# A helical minibinder against bacterial riboflavin synthase

A lone histidine in a glycine-rich loop marks this site on bacterial riboflavin synthase. The site also takes in a largely hydrophobic helix face and a patch of polar strand residues.

Target sequence: MFTGIIEEVGTVRAVARRGDVTRLEVAAALTLEGSDRGASVAVSGVCLTVIGRAPDGLAFEMGPETLARTALGALRPGAAVNLERPLRFGGSLGGHLVLGHVDGTGTVEAVTRVESTARVRIAFRDRGLAPLLIPQGSVAVDGVSLTVASLDEAAFEVMLIPHTLAVTTLGRLAAGRAVNIETDVIGKYVQRSLAVKGA

Starting binder: GDKEMLEEVKELIKLKVKMWEELLKNHEENLKEIPEEVKDVKKKLKKLKKLIKVSDKPKDKELIVKEYFKLSKTYNKLEKFVEENQ

In silico complex, binder last:
């Protein structure tokens, strides 16, 4: 369980197919502490299990579903990823409840600088995600906890403040970039309940 | 069925409430002046906790979820205030 407050931006060192899974190696520093084999780490909002350590990095395995359903399938060496260790209560915290279970992806349509902030419009790949978002509600984008500034059937907007732009991969967003989207889990539960009743 | 769905919603929201309470406590310790948003979050937290405690019918799920999202929106306003004043 995570908060959507990014601790570190890591760098992809290697992406290698190993049979029906893919090995991902990420350069990391802060997130190495406590991330032994078997630990969970959110990698741009995707909860992955550590399968190996190096003095300056972590290794993970990704299954076919992760590659197909998340933006992690497009990672190449040199790519930046957001890293967060599991939530520890009693620390300095912001954000919201983030499971690390990406619901789908979106594509950045526009990034508009507004003074020291940025407004980012993100188009849904699957428009079925739109009903799971609520204006002024919480959303995680590449594992970053954000507020939905506006929403329509095709896309939503978020406002990025200077801190977020400086310390996450979101400061590097440009039109055409794919991003991971995780909606608020309570919203998913409500939509699932309505679909069952409607059937 | 529906009673099982109510209990699942209640358990998920209890986790979220616990997280919000810890985060709110941390914010209060670090703020020089307590904004109205903090008071509003506390009021909504108290209401939501009461609803969870007294709810035992599947139809109560909709009210709990409604109050949950009201609180979520109010909390996000507080987070924006905190981020702008750090």
């Amino acid at each position: 369980m995570f908060t959507g407050i990014i601790e570190e931006v890591g760098t992809v060192r290697a992406v290698a197919r190993r049979g029906d899974v893919t090995r991902l190696e990420v350069a990391a520093a802060l997130t190495l502490e406590g991330s032994d084999r078997g630990a969970s780490v959110a990698v741009s909002g995707v909860c992955l299990t550590v399968i190996g350590r190096a003095p300056d990095g972590l290794a993970f395995e990704m299954g076919p579903e992760t590659l197909a359903r998340t933006a992690l399938g497009a990672l190449r060496p040199g790519a930046a990823v957001n890293l967060e260790r599991p939530l520890r209560f009693g620390g300095s915290l912001g954000g919201h409840l983030v499971l690390g279970h990406v619901d789908g992806t979106g594509t950045v349509e526009a990034v508009t600088r507004v003074e020291s902030t940025a407004r980012v419009r993100i188009a849904f790949r699957d428009r079925g995600l739109a009903p799971l978002l609520i204006p002024q509600g919480s959303v995680a984008v590449d594992g970053v906890s954000l507020t939905v500034a506006s929403l329509d059937e095709a896309a939503f907007e978020v406002m990025l403040i200077p801190h977020t732009l400086a310390v996450t991969t979101l400061g590097r967003l440009a039109a055409g970039r794919a991003v991971n989207i995780e909606t608020d889990v309570i919203g998913k539960y409500v939509q699932r309940s309505l679909a069952v009743k409607g059937a | 069925g529906d009673k099982e769905m109510l209990e699942e919603v209640k358990e998920l929201i209890k986790l979220k409430v616990k997280m919000w309470e810890e985060l709110l406590k941390n914010h209060e310790e670090n703020l020089k002046e307590i904004p109205e948003e903090v008071k509003d979050v506390k009021k909504k937290l108290k209401k939501l906790k009461k609803l969870i405690k007294v709810s035992d019918k599947p139809k109560d799920k909709e009210l709990i979820v409604k109050e949950y999202f009201k609180l979520s929106k109010t909390y996000n306003k507080l987070e924006k205030f905190v981020e702008e004043n750090q």

All structures and binding effects described here are computed, and none is an experimental measurement. Each mutant is compared with its parent, the best design up to that point.

## Along the binder's first helix

Asn26Ala leaves predicted affinity about the same. Neither this mutant nor the starting design can be placed reliably on the target, so there are no contacts to compare. Asn26 stays.

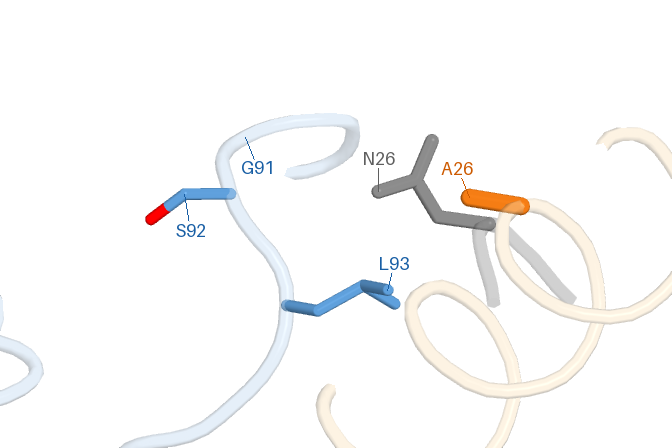
Asn26Ala near target Gly91, Ser92 and Leu93, with the old side chain in gray, the new in orange and target residues in blue. The close-ups each come from a single predicted structure, whose polar contacts are dashed; the text goes by what most predictions agree on, which may be fewer bonds.

Glu8Leu is expected to hurt binding and is dropped. It replaces a charged side chain with a hydrophobic one, but the binding geometry remains uncertain and offers no explanation.

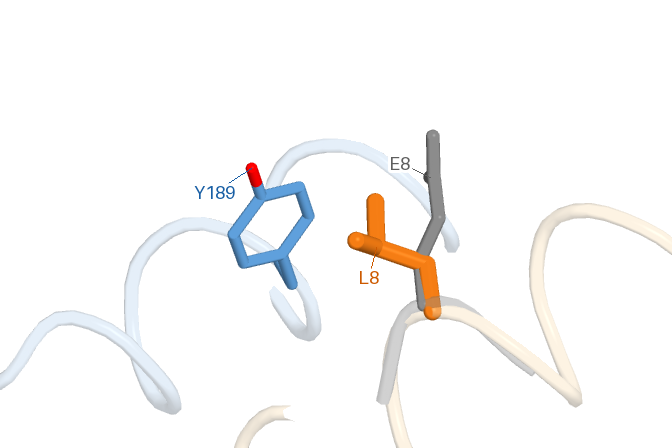
Glu8Leu beside target Tyr189.

With Ile13Val, predicted affinity increases, and this mutant becomes the parent. The binder now takes a defined position, with Val13 against target Ile186. Valine keeps isoleucine's branched, nonpolar character with one carbon fewer, which may suit a tight space.

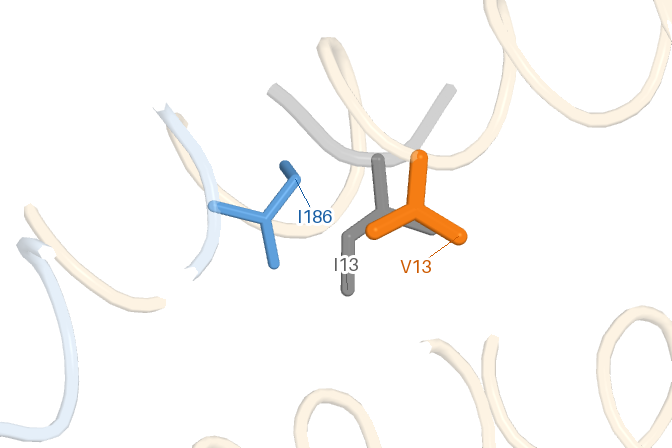
Ile13Val beside target Ile186.

Leu23Gly is predicted to strengthen binding and is carried forward. Leucine lies against target Leu93 and Gly94, whereas glycine makes no lasting contact. Since giving up contact helps, the leucine may be crowding the loop.

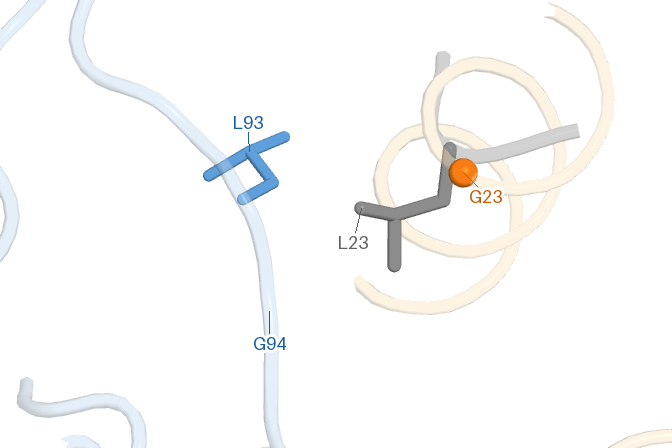
Leu23Gly with target Leu93 and Gly94.

## The polar strands and the histidine loop

Asn76Phe, on the binder's third helix, is predicted to destabilize the complex severely and is rejected. Asn76 hydrogen-bonds to target Ser138 and the Gln136 backbone while resting on Thr147. A bulky phenyl ring cannot supply those bonds, which may be why the mutant has no dependable placement.

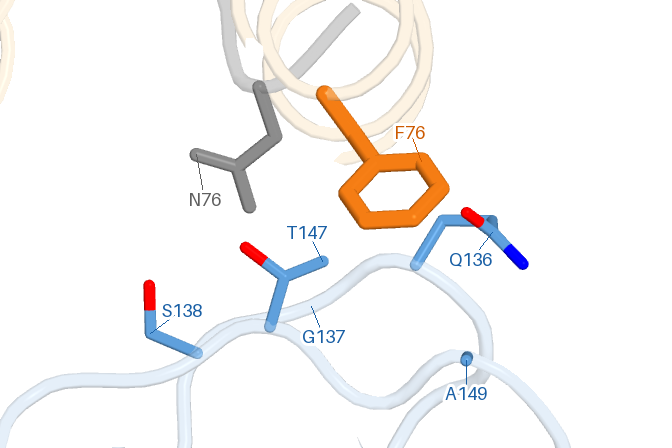
Asn76Phe among target Gln136, Ser138 and Thr147.

Lys16Gln and Glu62Arg together bring a large increase in predicted affinity, and both enter the parent. Lys16 hydrogen-bonds to the backbone of target Gly95 and lies along His96 and Leu97. Gln16 keeps the His96 contact and bonds to the Leu97 backbone instead. Position 62 merely grazes the target, at Ser193 before and Leu194 after.

Binder Leu15, Met19 and Glu22 also gain contact with target Phe89, suggesting that the first helix sits better on the loop. Neither edit can be credited alone.

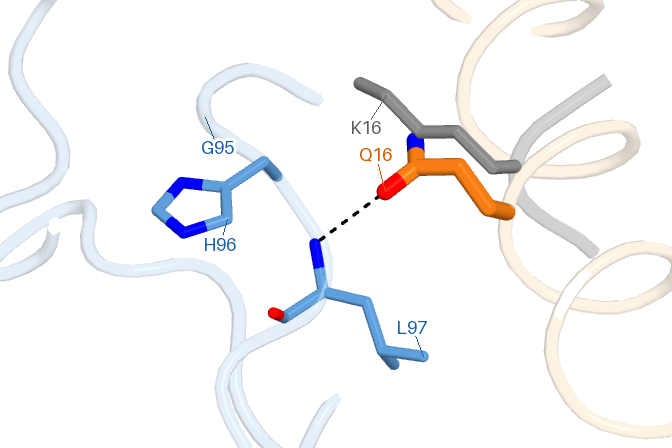
Lys16Gln with target Gly95, His96 and Leu97.

## The target helix and the glycine-rich loop

Phe69Lys is predicted to weaken binding, so Phe69 remains. The ring contacts target Ile134, Asp184, Ile186 and Gly187, of which lysine keeps only Ile134. Binder Leu12 and Val13 also part from Ile186, and Leu12 from target Leu97. The ring probably supports a hydrophobic cluster that a flexible, charged chain cannot.

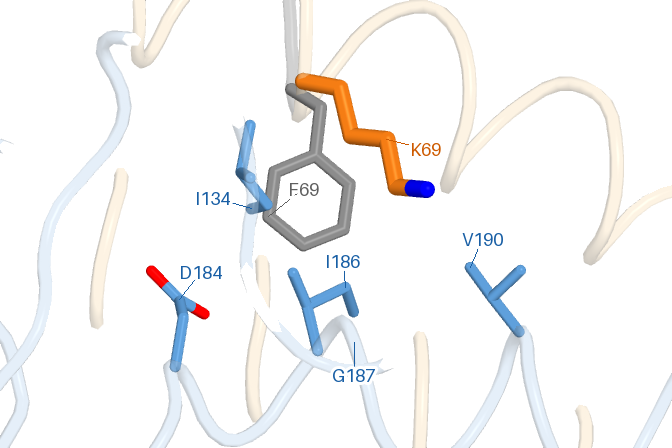
Phe69Lys among target Ile134, Asp184, Ile186 and Gly187.

Arg62Asn has little effect on predicted affinity and is not kept. The faint contact with target Leu194 disappears, binder Leu15 leaves target Met1 and Phe89, and binder Lys61 loses its hydrogen bond to target Ser193. Arginine itself thus seems unnecessary for the earlier paired gain.

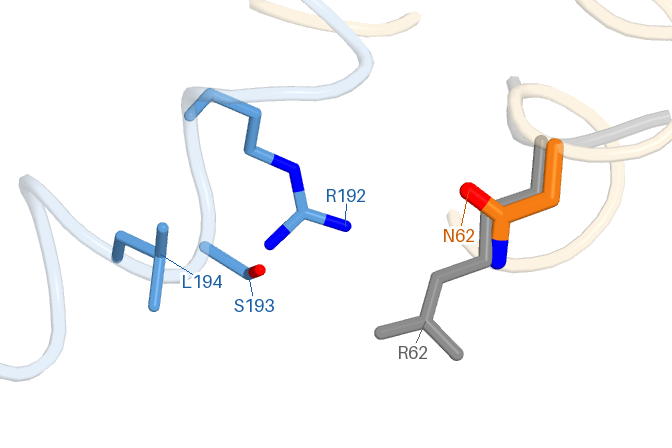
Arg62Asn near target Arg192, Ser193 and Leu194.

With Met19Phe, predicted affinity decreases, and methionine stays. Both side chains reach target Thr3, Leu87, Leu93, His96 and Leu97, but phenylalanine misses Phe89. Binder Glu22 loses both Phe89 and its hydrogen bond to the target Gly90 backbone, and the Lys61 bond goes too. Flexible methionine likely follows this irregular surface better than a rigid ring.

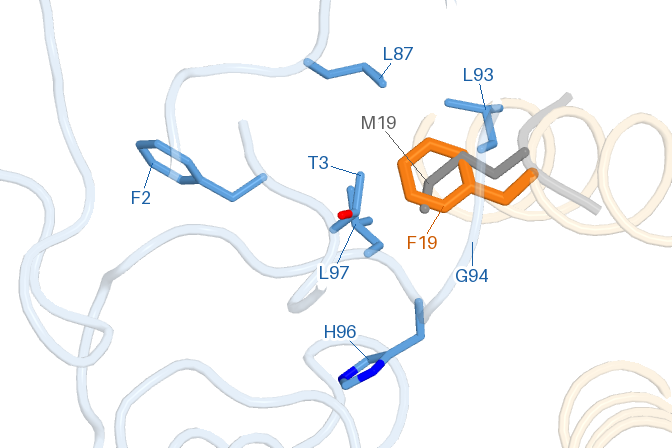
Met19Phe among target Thr3, Leu87, Leu93, His96 and Leu97.

Asn26Ser is expected neither to help nor to hurt, and the parent stands. Serine, also small and polar, preserves the packing and hydrogen bond with target Ser92. Elsewhere, binder Lys61 exchanges its bond to target Ser193 for contact with Tyr189.

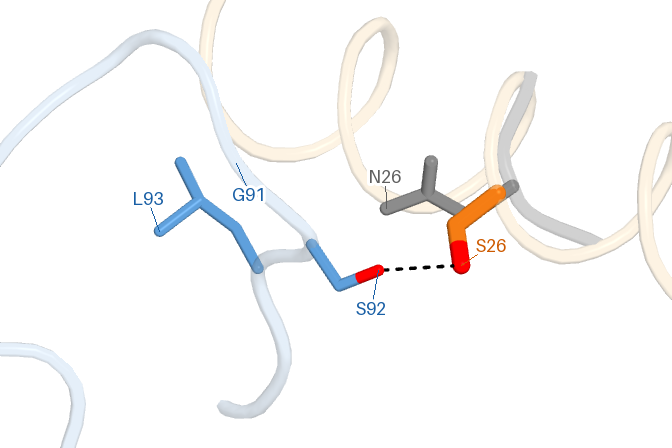
Asn26Ser with target Gly91, Ser92 and Leu93.

Tyr68Arg sharply decreases predicted affinity and is discarded. Tyrosine hydrogen-bonds to target Asp184 and lies against it and Ile186. Arginine forms a salt bridge with Asp184 and still meets Ile186, while binder Val9 gains Ile186 and binder Leu12 loses target Leu97. Charge pairing apparently cannot replace the fit of the aromatic ring and its hydroxyl.

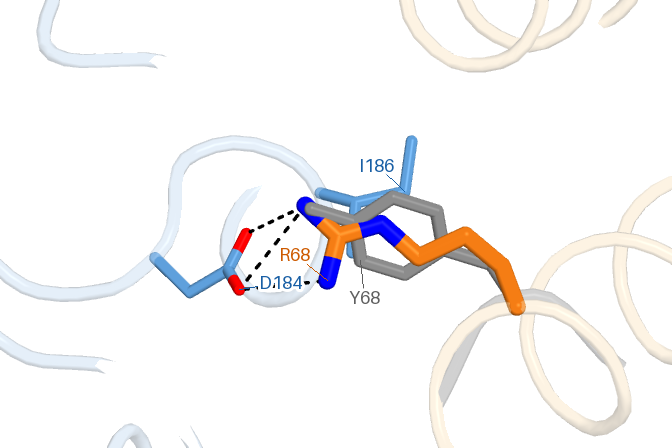
Tyr68Arg beside target Asp184 and Ile186.

The pair Leu15Met and Gln16Trp is predicted to weaken binding greatly, and neither edit is retained. In the parent, Leu15 touches target Met1, Phe89 and Leu97, while Gln16 meets His96 and bonds to the Leu97 backbone. The mutant has no well-defined binding mode. Tryptophan may be too large for the loop, though its effect cannot be separated from the methionine's.

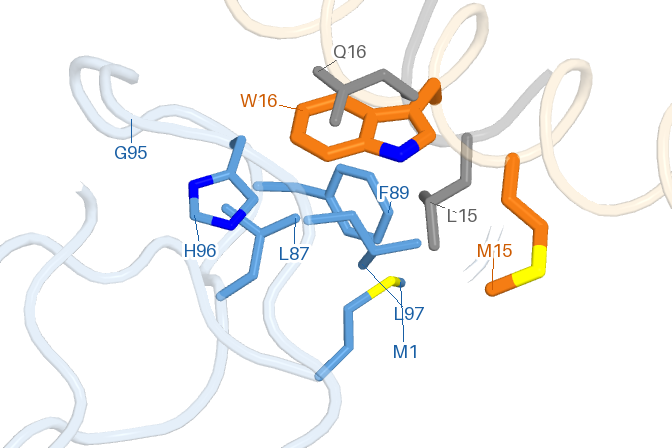
Leu15Met and Gln16Trp with target Met1, Phe89, His96 and Leu97.

Val13Asn is expected to hurt badly, so valine stays. The parent's contact with target Ile186 gives way to an uncertain placement of the whole binder. Asparagine is close to valine in size, which points to polarity as the likely problem against this hydrocarbon surface.

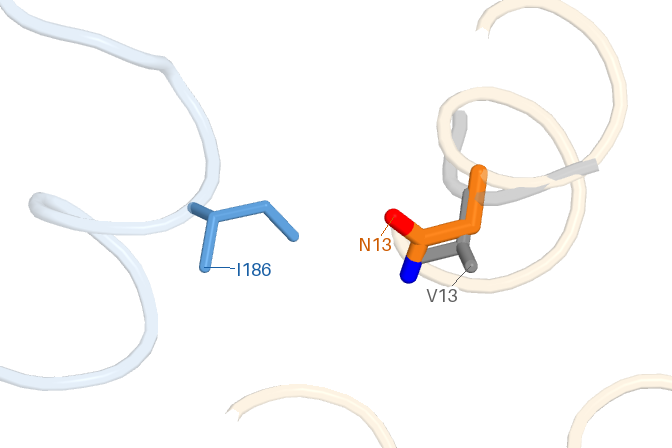
Val13Asn beside target Ile186.

## Across the site, from Ser138 to Tyr189

Asn76Glu is predicted to destabilize the complex markedly and is set aside. The mutant cannot be positioned with confidence, whereas asparagine bonds to target Gln136 and Ser138. Glutamate is longer, charged and unable to donate a side-chain hydrogen bond. Taken with phenylalanine, this suggests that the patch prefers a compact, neutral donor.

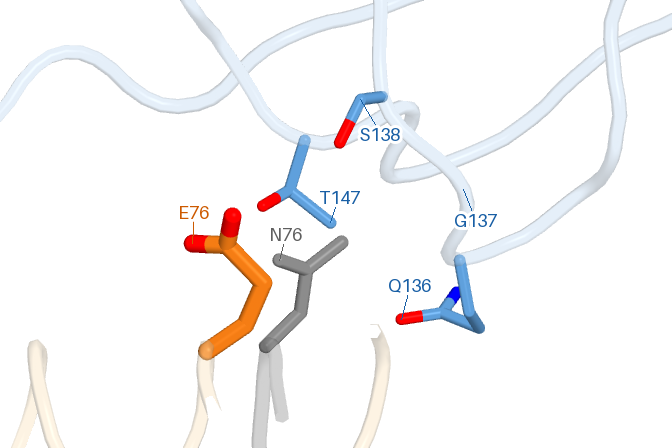
Asn76Glu among target Gln136, Ser138 and Thr147.

Glu8Arg leaves predicted binding essentially unchanged and is not adopted. Arginine still lies against target Tyr189 but lacks glutamate's hydrogen bond to it, and binder Lys61 again releases target Ser193. Either charge seems acceptable here, although leucine is unfavorable in the starting design.

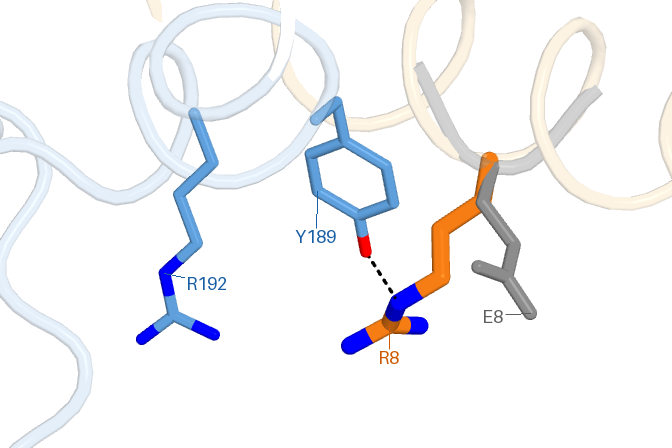
Glu8Arg near target Tyr189 and Arg192.

With Gln16Met, predicted affinity holds about level, and the parent keeps glutamine. Methionine rests on target His96 and Leu97 without the backbone hydrogen bond, while binder Leu12 and Met19 lose touch with Leu97. A neutral, flexible side chain of this length may matter more than the bond.

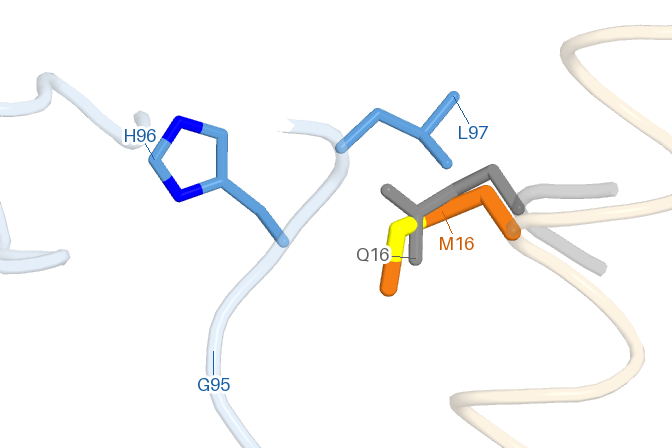
Gln16Met with target Gly95, His96 and Leu97.

Gly23Val combined with Arg62His makes no clear difference to predicted affinity, so neither is carried forward. Valine settles against target Leu93, which glycine only brushes in this parent. The marginal contact of position 62 moves from target Leu194 to Val190, and binder Gln16 adds packing with target Leu97. Position 23 seems to have room for valine, though the two edits could offset each other.

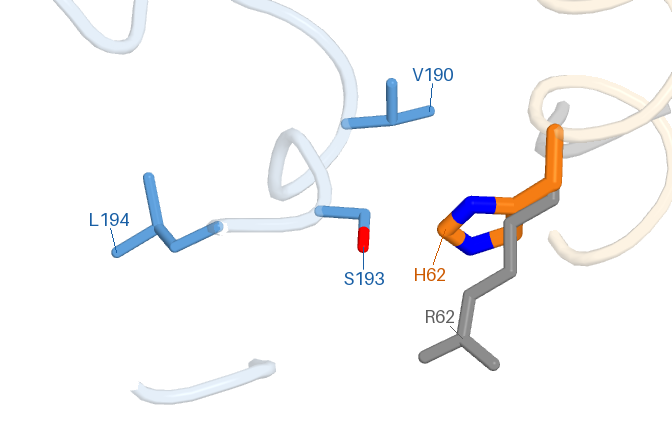
Arg62His near target Val190, Ser193 and Leu194.

## The whole interface

The best design carries Ile13Val, Lys16Gln, Leu23Gly and Glu62Arg, and is predicted to bind far more strongly than the start, with a confidently modelled interface.

Final binder: GDKEMLEEVKELVKLQVKMWEEGLKNHEENLKEIPEEVKDVKKKLKKLKKLIKVSDKPKDKRLIVKEYFKLSKTYNKLEKFVEENQ

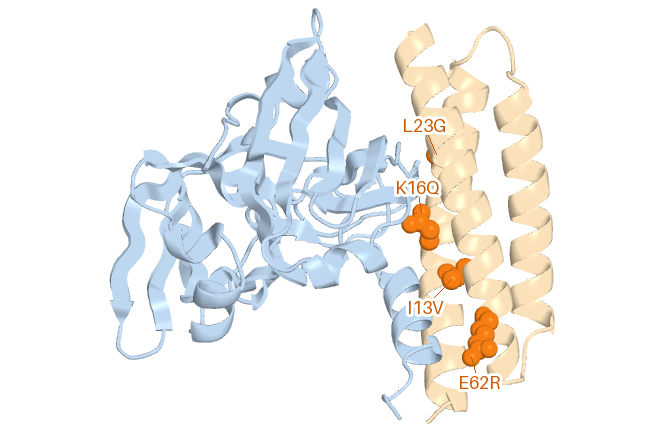
The final complex, with the target in pale blue, the binder in pale orange and side chains that differ from the start as orange spheres.

The predictions favor a binder that covers target Ile186 from two helices, with a small hydrophobic Val13 on the first and aromatic Tyr68 and Phe69 on the third. Along the target loop from Phe89 to Leu97, they favor flexible methionine at binder position 19, glutamine or methionine at 16, and something smaller than leucine at 23. At the polar strands, they prefer binder Asn76, with its hydrogen bonds to target Gln136 and Ser138.

Binder positions 26 and 62 are more permissive, and position 8 accepts either charge. The changes to avoid, all predicted to weaken binding, are positive charges in place of the rings at 68 and 69, asparagine at 13, phenylalanine at 19, a bulky or acidic residue at 76, leucine at 8, and tryptophan at 16 combined with methionine at 15.